# Mutations in a nanobody designed against a Bacillota YlzJ-like protein

The target was the YlzJ-like protein from Bacillota: MPEVQYYAITKYNTTRNNPFSVVRLKEGVFEEYENGAWVQTAQYDPILIGEFVDYESINQAEALEIIKKRKNRNVQ

The starting nanobody, numbered sequentially along its chain, was: QVQLVESGGGLVQAGDSLRLACAASGITSSNYRIGWFRQAPGKEREYIARIDWSDGKAYYADSVKGRYTISRDNAKNTAYLQMNSLKPEDTANYYCAAAIIRGGGGGRNDPVYWGQGTQVTVSS

Here is the predicted structure of the unmutated complex.
């Protein structure tokens, strides 16, 4: 059963709830959320081999909430 | 004990092909990944490609896409990296790694094992 996995990237001392970026793994491919769109990237593939550890696993609701908060921030 | 041994490196000319092998021993399930990395002198280790052992699907970094191919021999627990159209900038020490999946994919507690590396040198 294919399952989309979400990650909060915590590099540069960012946190789970205010991460550097949000990424997802879908059908073996990582995508990073950038400017309203999911953009394919290979840069986070090392998560799967233990060579990148600055992340927290999150669920879809948490990912969407982070994305929503970032859009609302720009209204101020 | 899990052990990984790379082989197949050497000195070749630009435009040549090489096939590297990563022989894994001590792994008791198919729920693992083999990744290939390389490190050129003075540079950070670079991710190249991986193969997910459970379904045999391969994935490639943009820097090598179209020139490198992963294959496997299930009976020997061996992954192969076919490198075509080699360039001097492909000169590096090539490493394989095995990540044993214990749950939840990409898990922080998944054990990872490394080979010792095999040198590839591409002269112009």
């Amino acid at each position: 059963m294919p399952e989309v996995q979400y990650y909060a990237i915590t590099k540069y001392n960012t946190t789970r709830n205010n991460p550097f970026s949000v990424v997802r793994l879908k059908e073996g491919v990582f995508e990073e959320y950038e400017n309203g769109a999911w953009v394919q990237t290979a840069q986070y593939d090392p998560i799967l081999i233990g060579e990148f550890v600055d992340y927290e696993s999150i669920n879809q609701a948490e990912a969407l909430e982070i994305i929503k908060k970032r859009k609302n921030r720009n209204v101020q | 004990q899990v052990q990984l041994v790379e082989s197949g490196g050497g000195l070749v000319q630009a435009g040549d092909s090489l096939r590297l092998a990563c022989a894994a021993s001590g792994i008791t399930s198919s729920n693992y990944r083999i990744g290939w990395f390389r490190q050129a002198p003075g540079k950070e280790r670079e991710y190249i490609a991986r193969i997910d052992w459970s379904d045999g699907k391969a994935y490639y970094a943009d820097s090598v896409k179209g020139r490198y191919t992963i294959s496997r021999d299930n009976a020997k627990n061996t992954a192969y990296l076919q490198m075509n159209s080699l360039k001097p900038e492909d000169t590096a020490n090539y490493y394989c790694a095995a990540a044993i999946i214990r749950g939840g994919g990409g898990g922080r507690n998944d054990p990872v094992y490394w080979g010792q590396g095999t040198q590839v040198t591409v002269s112009s």

All structures and effects on binding were computed rather than measured, and rest on a structure prediction model's assessment of the interface.

## Step 1: p.Arg33Gly and p.Ala97Thr

Arg33, in the nanobody's CDR1, hydrogen-bonded to the backbone of target Leu48 and lay against both Leu48 and Ile49. Ala97, in CDR3, only grazed target Ile49. Changing them to glycine and threonine gave a predicted loss, so the starting design remained the incumbent. The variant could not be placed reliably on the target. Removing the arginine side chain was a plausible cause, although the threonine may have contributed.

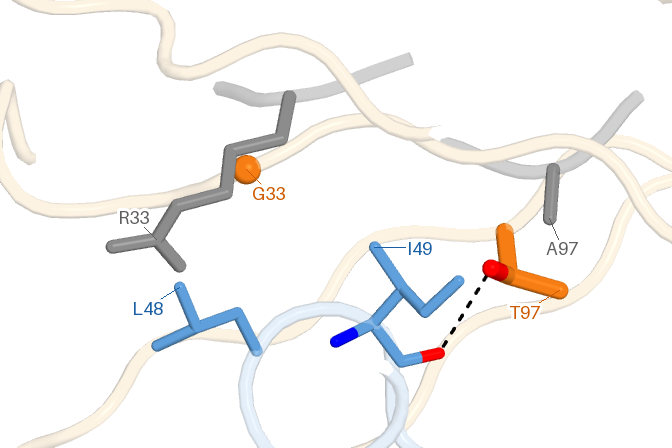
p.Arg33Gly and p.Ala97Thr beside target Leu48 and Ile49, with old side chains in gray, new ones in orange and target residues in blue. Throughout, dashed lines are the polar contacts of just the one model drawn; only those that persist from model to model count as bonds in the text.

## Step 2: p.Gly35Ile and p.Tyr59Phe

Isoleucine replaced CDR1 Gly35, which brushed target Ile49, and phenylalanine replaced CDR2 Tyr59, which rested on target Gly28. Computed binding went down, and both mutations were discarded. No dependable binding geometry emerged. A branched side chain may have lacked room at position 35, or the tyrosine hydroxyl may have mattered.

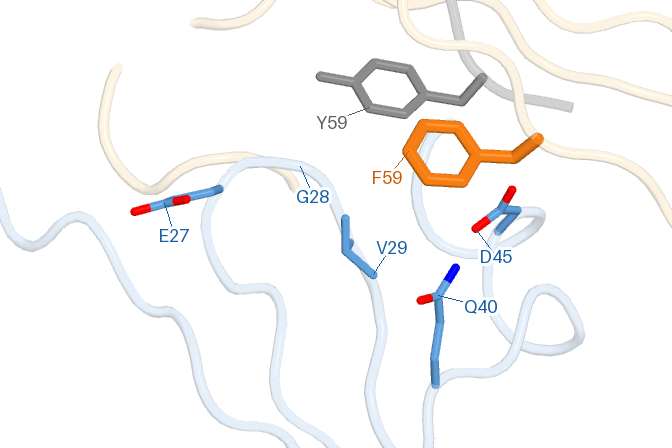
p.Tyr59Phe with target Glu27, Gly28, Val29, Gln40 and Asp45.

## Step 3: p.Asn31Asp and p.Arg108Ile

CDR1 Asn31 had no persistent partner, whereas CDR3 Arg108 hydrogen-bonded to the backbones of target Val53 and Tyr55 and leaned on Tyr55. The pair of mutations was predicted to weaken binding and was dropped. The modelled complex was uncertain, but an isoleucine side chain cannot donate hydrogen bonds, which made position 108 the likelier source of the loss.

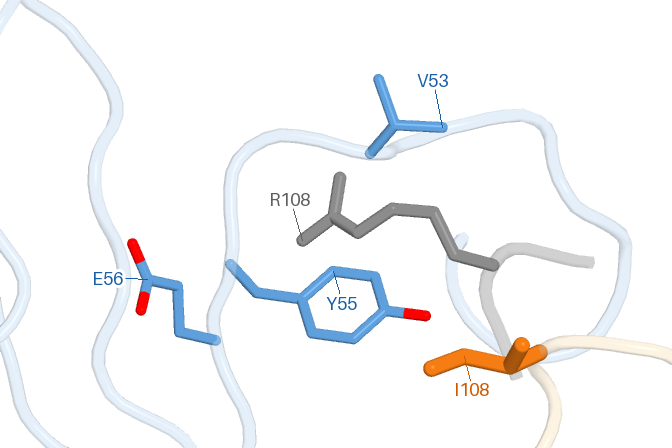
p.Arg108Ile next to target Val53, Tyr55 and Glu56.

## Step 4: p.Tyr59Pro and p.Gly106Lys

Proline replaced binder Tyr59, the neighbor of target Gly28. Lysine replaced CDR3 Gly106, whose backbone hydrogen-bonded to target Tyr55. Predicted affinity was much lower, and the incumbent stood. The model found no convincing way to dock the variant. Proline could have distorted the CDR2 backbone, while lysine could have crowded the glycine-rich stretch of CDR3.

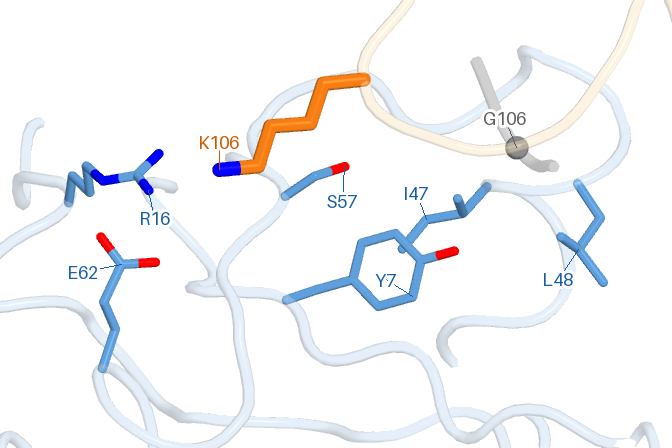
p.Gly106Lys, overlaid on the incumbent's pose, near target Tyr7, Ile47, Leu48 and Ser57.

## Step 5: p.Ala99Leu and p.Gly105Ile

Two small CDR3 residues were exchanged for larger aliphatic ones. Ala99 had sat against target Ile49, and Gly105 had only just reached target Tyr7. The result was a large predicted gain, and this variant became the incumbent.

Leu99 kept the contact with target Ile49, and Ile105 met target Met1 and Gln5. Binder Tyr59 now also touched target Val29, and binder Arg108 added packing with target Val53 and a salt bridge to Glu56. The backbone hydrogen bond from binder Gly106 to target Tyr55 disappeared. Greater burial of nonpolar surface and a better-seated Arg108 probably explained the gain, but neither mutation could be credited alone.

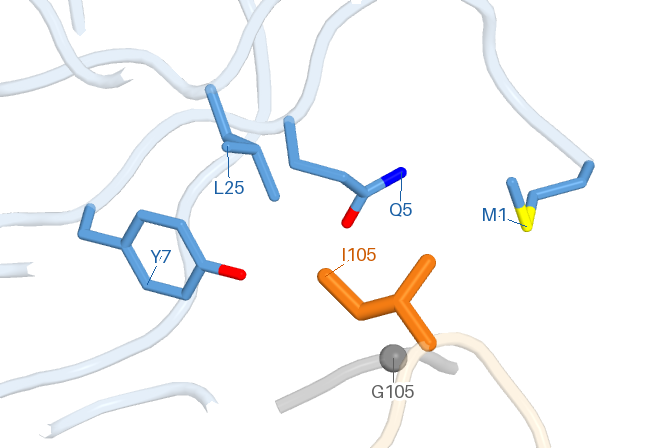
p.Gly105Ile with target Met1, Gln5, Tyr7 and Leu25.

## Step 6: p.Leu99Tyr and p.Gly107Ala

The binder's new Leu99, on target Ile49, became tyrosine. Its Gly107, in marginal contact with target Ile47, Gly50 and Tyr55, became alanine. The combination was computed to be strongly unfavorable and was not kept. The variant had no reliable placement. The aromatic ring may have been too bulky beside Ile49, or the loop may have needed the backbone freedom of glycine at 107.

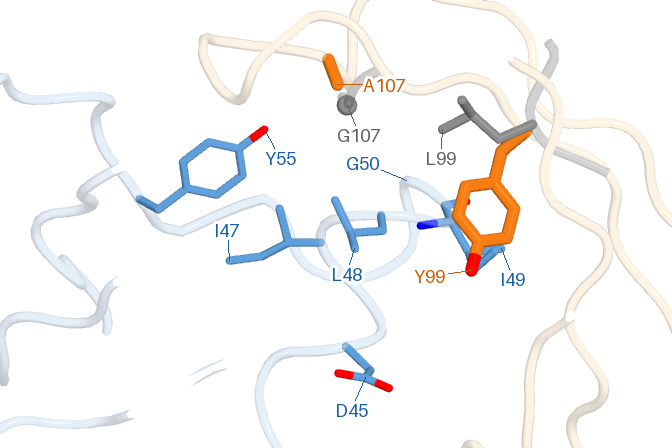
p.Leu99Tyr and p.Gly107Ala, overlaid on the incumbent's pose, with target Ile47, Ile49, Gly50 and Tyr55.

## Step 7: p.Arg102Leu and p.Asn109Asp

Neither Arg102 nor Asn109, both in CDR3, touched the target consistently. With leucine and aspartate in their places, predicted affinity was higher, and both mutations joined the incumbent. The new residues also lacked lasting contacts, so the interface offered no direct explanation. The loop became less positively charged, which may have influenced its conformation.

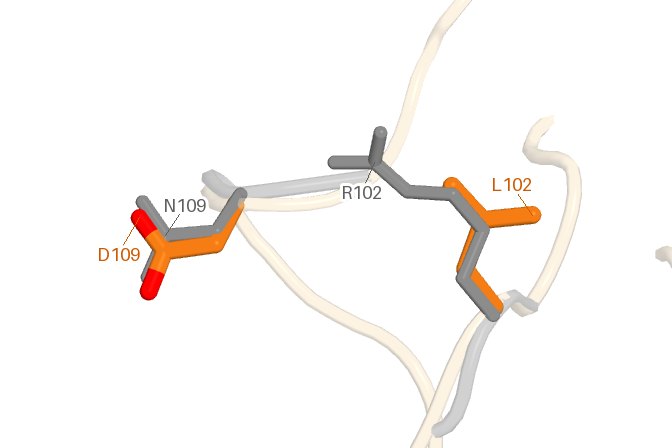
p.Arg102Leu and p.Asn109Asp, with no target residue close enough to be drawn.

## Step 8: p.Gly106Ile and p.Gly107Thr

Two adjacent CDR3 glycines received β-branched side chains. Gly106 had lightly touched target Ile47 and Leu48, and Gly107 had skimmed target Ile47 and Tyr55. Computed binding went down sharply, so the glycines were retained.

Ile106 packed against target Leu48, and the backbones of Ile106 and Thr107 hydrogen-bonded to target Ser57 and Tyr55, respectively. Binder Ile105 also reached target Pro2. However, binder Arg33 lost its hydrogen bond to target Leu48 and its contact with Ile49, and framework Tyr47 lost its hydrogen bond to target Asp45. The new loop contacts apparently came at the expense of more valuable ones.

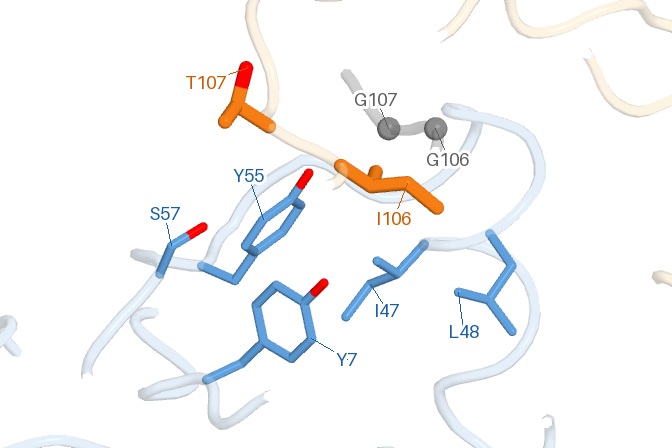
p.Gly106Ile and p.Gly107Thr among target Tyr7, Ile47, Leu48, Tyr55 and Ser57.

## Step 9: p.Arg33Met and p.Gly106Ile

Methionine replaced binder Arg33, which bonded to the backbone of target Leu48 and covered Leu48 and Ile49. Isoleucine again replaced binder Gly106, at the fringe of target Ile47 and Leu48. A large predicted loss left the incumbent unchanged. No trustworthy complex was obtained. Methionine is long and flexible but cannot supply arginine's hydrogen bond, and bulk at 106 may have added to the cost.

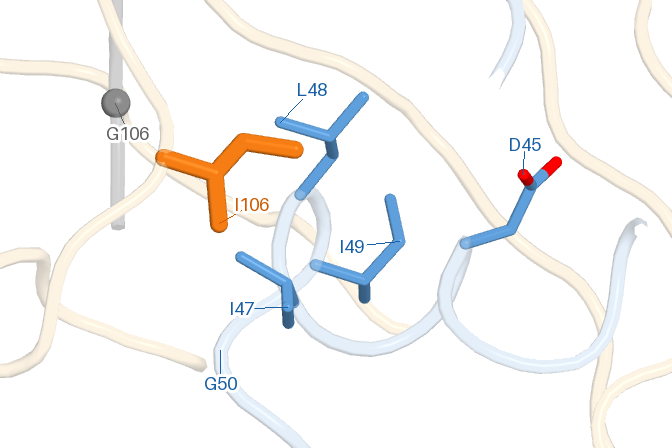
p.Gly106Ile, overlaid on the incumbent's pose, near target Asp45, Ile47, Leu48 and Ile49.

## Step 10: p.Arg33Met and p.Gly107Thr

The same mutation of binder Arg33, the partner of target Leu48 and Ile49, was paired with threonine at binder Gly107, which brushed target Ile47 and Tyr55. This was predicted to weaken binding greatly and was rejected.

The nanobody shifted on the target. Met33 kept only the packing with target Leu48, and Thr107 made no stable contact. In CDR2, Arg50 came away from target Leu48 and Ile49, and Tyr59 from target Gly28. This suggested that Arg33, Gly107 or both helped to fix the nanobody's orientation.

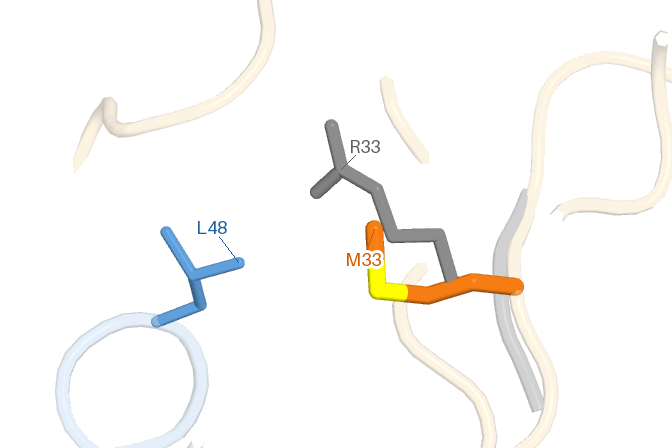
p.Arg33Met beside target Leu48, with the incumbent superimposed on the variant's pose.

## Step 11: p.Ser29Thr and p.Gly107Thr

Threonine was placed at CDR1 Ser29, which had no regular target contact, and at CDR3 Gly107, which grazed target Ile47 and Tyr55. Predicted affinity was far lower, and neither mutation was carried forward.

In the displaced complex, Thr29 remained without a partner and Thr107 only skimmed target Gln5 and Leu48. Binder Arg33 left target Leu48 and Ile49 to hydrogen-bond with the backbone of Gly28, while binder Tyr47 and Arg50 gained packing with target Ala42 and Asp45, respectively. Because the change at 29 was conservative and made no contact, the loss of Gly107 was the more probable cause.

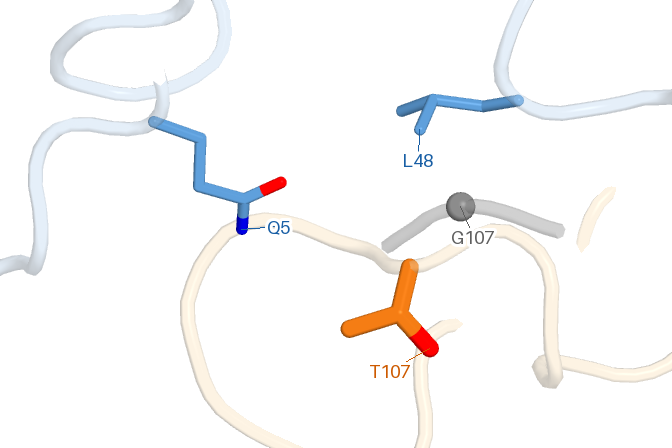
p.Gly107Thr near target Gln5 and Leu48, with the incumbent superimposed on the variant's pose.

## Step 12: p.Leu99Ala and p.Ile101Pro

In CDR3, Leu99, which pressed on target Ile49, reverted to alanine, and Ile101, which had no consistent contact, became proline. The pair was computed to be highly unfavorable and was set aside. Ala99 still touched Ile49 and Pro101 found no partner, so the contacts did not explain the loss. Alanine may have buried less surface, or proline may have reshaped the loop.

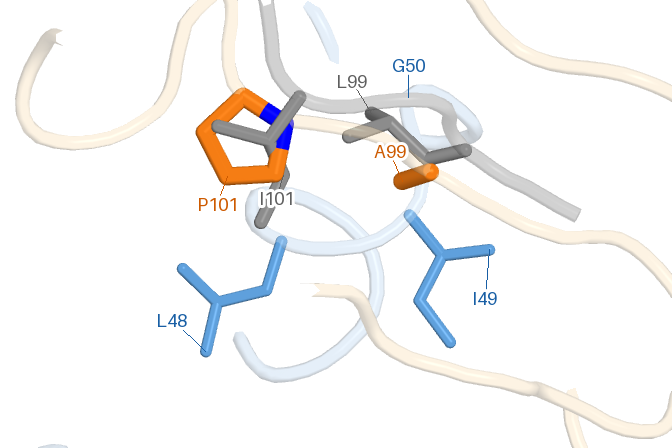
p.Leu99Ala and p.Ile101Pro with target Leu48, Ile49 and Gly50.

## Step 13: p.Leu99Asp and p.Asp110Asn

Aspartate replaced binder Leu99 against target Ile49, while CDR3 Asp110, which lacked a steady partner, became neutral asparagine. The predicted loss was large, and the incumbent was kept. The variant's position on the target was unresolved. A carboxylate beside the nonpolar Ile49 would probably have shed water without gaining a compensating interaction.

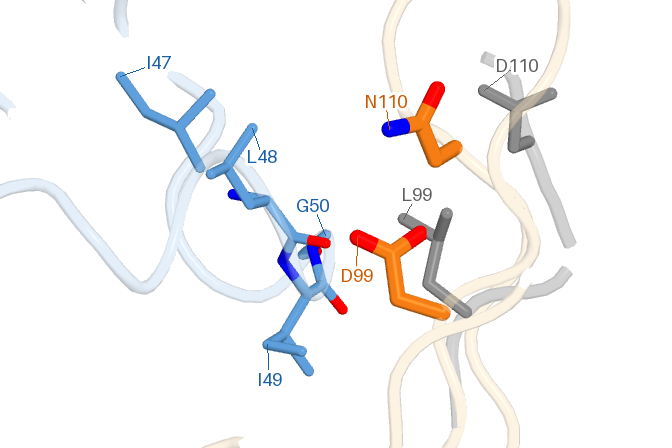
p.Leu99Asp and p.Asp110Asn, overlaid on the incumbent's pose, with target Ile47, Leu48, Ile49 and Gly50.

## Step 14: p.Tyr59Gly and p.Leu99Asp

Binder Tyr59, which lay across target Gly28 and Val29, was cut back to glycine, and binder Leu99, on target Ile49, again became aspartate. Computed binding fell steeply, and the variant was discarded. It yielded no credible complex. A second loss with Asp99 supported the idea that charge was unwelcome there, although removing the tyrosine ring could also have been costly.

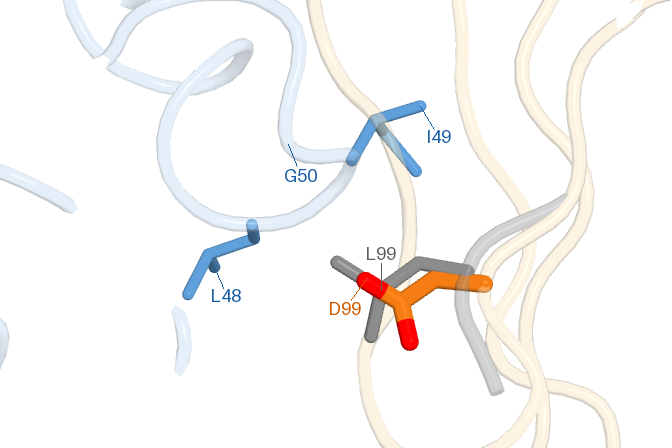
p.Leu99Asp, overlaid on the incumbent's pose, beside target Leu48, Ile49 and Gly50.

## Step 15: p.Arg33Tyr and p.Leu99Met

Both mutated binder residues touched target Ile49, and Arg33 also packed with and hydrogen-bonded to target Leu48. Tyrosine and methionine in their places were predicted to weaken binding markedly and were not adopted. The model did not settle on a binding mode. A rigid ring was unlikely to reproduce arginine's reach to the target backbone, and the effect of Met99 could not be separated from that.

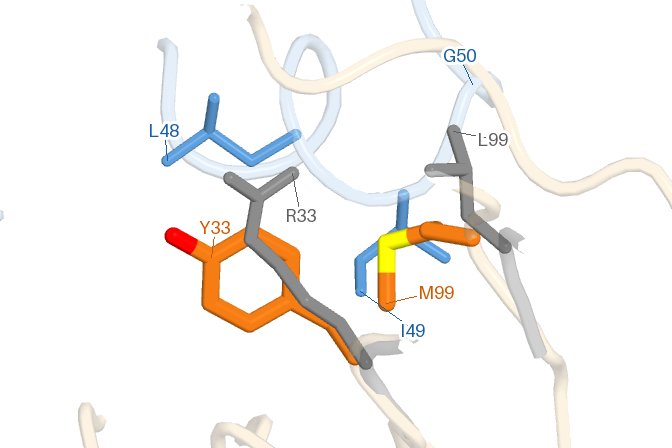
p.Arg33Tyr and p.Leu99Met, overlaid on the incumbent's pose, with target Leu48, Ile49 and Gly50.

## Step 16: p.Arg50Lys and p.Tyr59Arg

CDR2 Arg50 formed a salt bridge with target Asp45, hydrogen-bonded to the backbone of target Gly28 and lay along Leu48 and Ile49. Binder Tyr59 covered target Gly28 and Val29. Mutating them gave a much lower predicted affinity, so the incumbent stayed. The new contacts were too uncertain to assign. Lysine preserved the charge but lacked the branched guanidinium group that probably let Arg50 hold two polar partners, and Arg59 added another positive charge nearby.

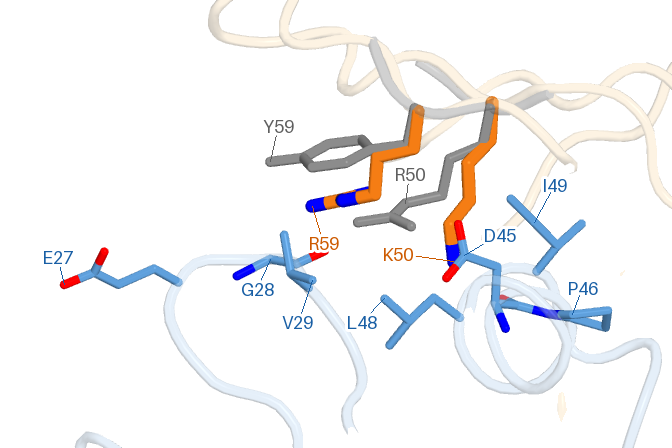
p.Arg50Lys and p.Tyr59Arg, overlaid on the incumbent's pose, with target Gly28, Val29, Asp45, Leu48 and Ile49.

## Step 17: p.Gly35Asn and p.Val112Trp

Asparagine replaced binder Gly35, just within reach of target Ile49, and tryptophan replaced CDR3 Val112, which rested on target Gly50. The outcome was a large predicted loss, and both were dropped. The variant could not be docked with confidence. Each mutation added bulk near the same short target segment, so crowding was a reasonable explanation.

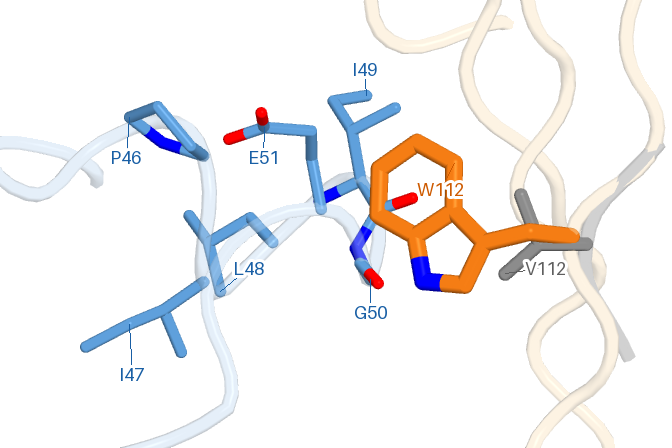
p.Val112Trp, overlaid on the incumbent's pose, along target Pro46 to Glu51.

## Step 18: p.Arg33Thr and p.Gly35Asn

In CDR1, threonine replaced Arg33, which engaged target Leu48 and Ile49, and asparagine replaced Gly35, which grazed Ile49. These mutations were computed to be strongly unfavorable and were not retained.

The nanobody moved, leaving Thr33 without a stable contact. Binder Asn35, Val112 and Trp114 gathered on target Ile49, and binder Arg108 gained a hydrogen bond to target Tyr55. Meanwhile, binder Arg50 lost its packing with target Leu48 and Ile49, and binder Tyr59 left target Gly28. Threonine was probably too short to stand in for arginine, and Asn35 may have encouraged the shift.

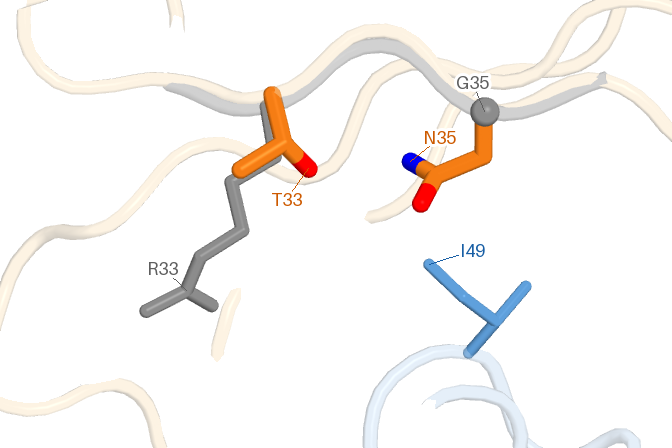
p.Arg33Thr and p.Gly35Asn beside target Ile49, with the incumbent superimposed on the variant's pose.

## The final design and the target's preferences

The best design was the incumbent from step 7, carrying p.Ala99Leu, p.Arg102Leu, p.Gly105Ile and p.Asn109Asp. Its predicted affinity was far higher than that of the starting nanobody, and its interface was modelled with moderate confidence.

Final sequence: QVQLVESGGGLVQAGDSLRLACAASGITSSNYRIGWFRQAPGKEREYIARIDWSDGKAYYADSVKGRYTISRDNAKNTAYLQMNSLKPEDTANYYCAALIILGGIGGRDDPVYWGQGTQVTVSS

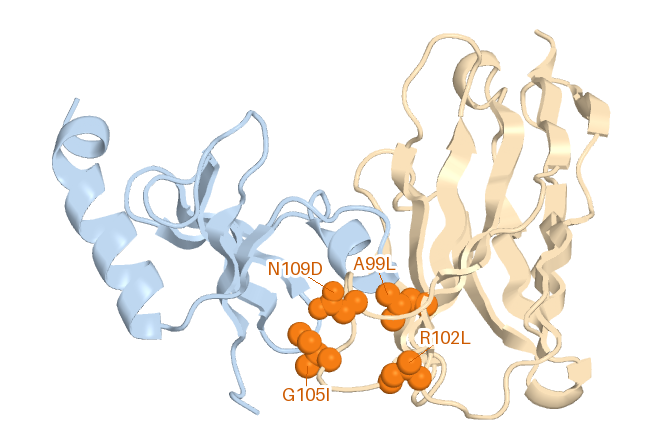
The final complex, with the target in pale blue, the nanobody in pale orange and the side chains that differ from the start as orange spheres.

The predictions favored a binder that covered the target's hydrophobic Leu48 and Ile49 and secured the polar groups around them. Arginine suited binder positions 33, 50 and 108, where it combined packing with hydrogen bonds to the target backbone. Arg50 and Arg108 also formed salt bridges with target Asp45 and Glu56, respectively. Binder Tyr59 covered target Gly28 and Val29, and binder Val112 sat on target Gly50. Framework Phe37, Arg45, Tyr47 and Trp114 together engaged target Asp45, Pro46, Ile49 and Glu51, but were never varied.

In CDR3, the predictions favored aliphatic Leu99 and Ile105, facing target Ile49 and Gln5, along with glycine at 106 and 107 and the less positive pair Leu102 and Asp109. They disfavored variants that replaced the three anchoring arginines or Tyr59, put alanine, aspartate or tyrosine at 99 in place of leucine, or added bulk at 35, 106, 107 or 112. Because every mutation was made as one of a pair, each of these single-position preferences remained an inference.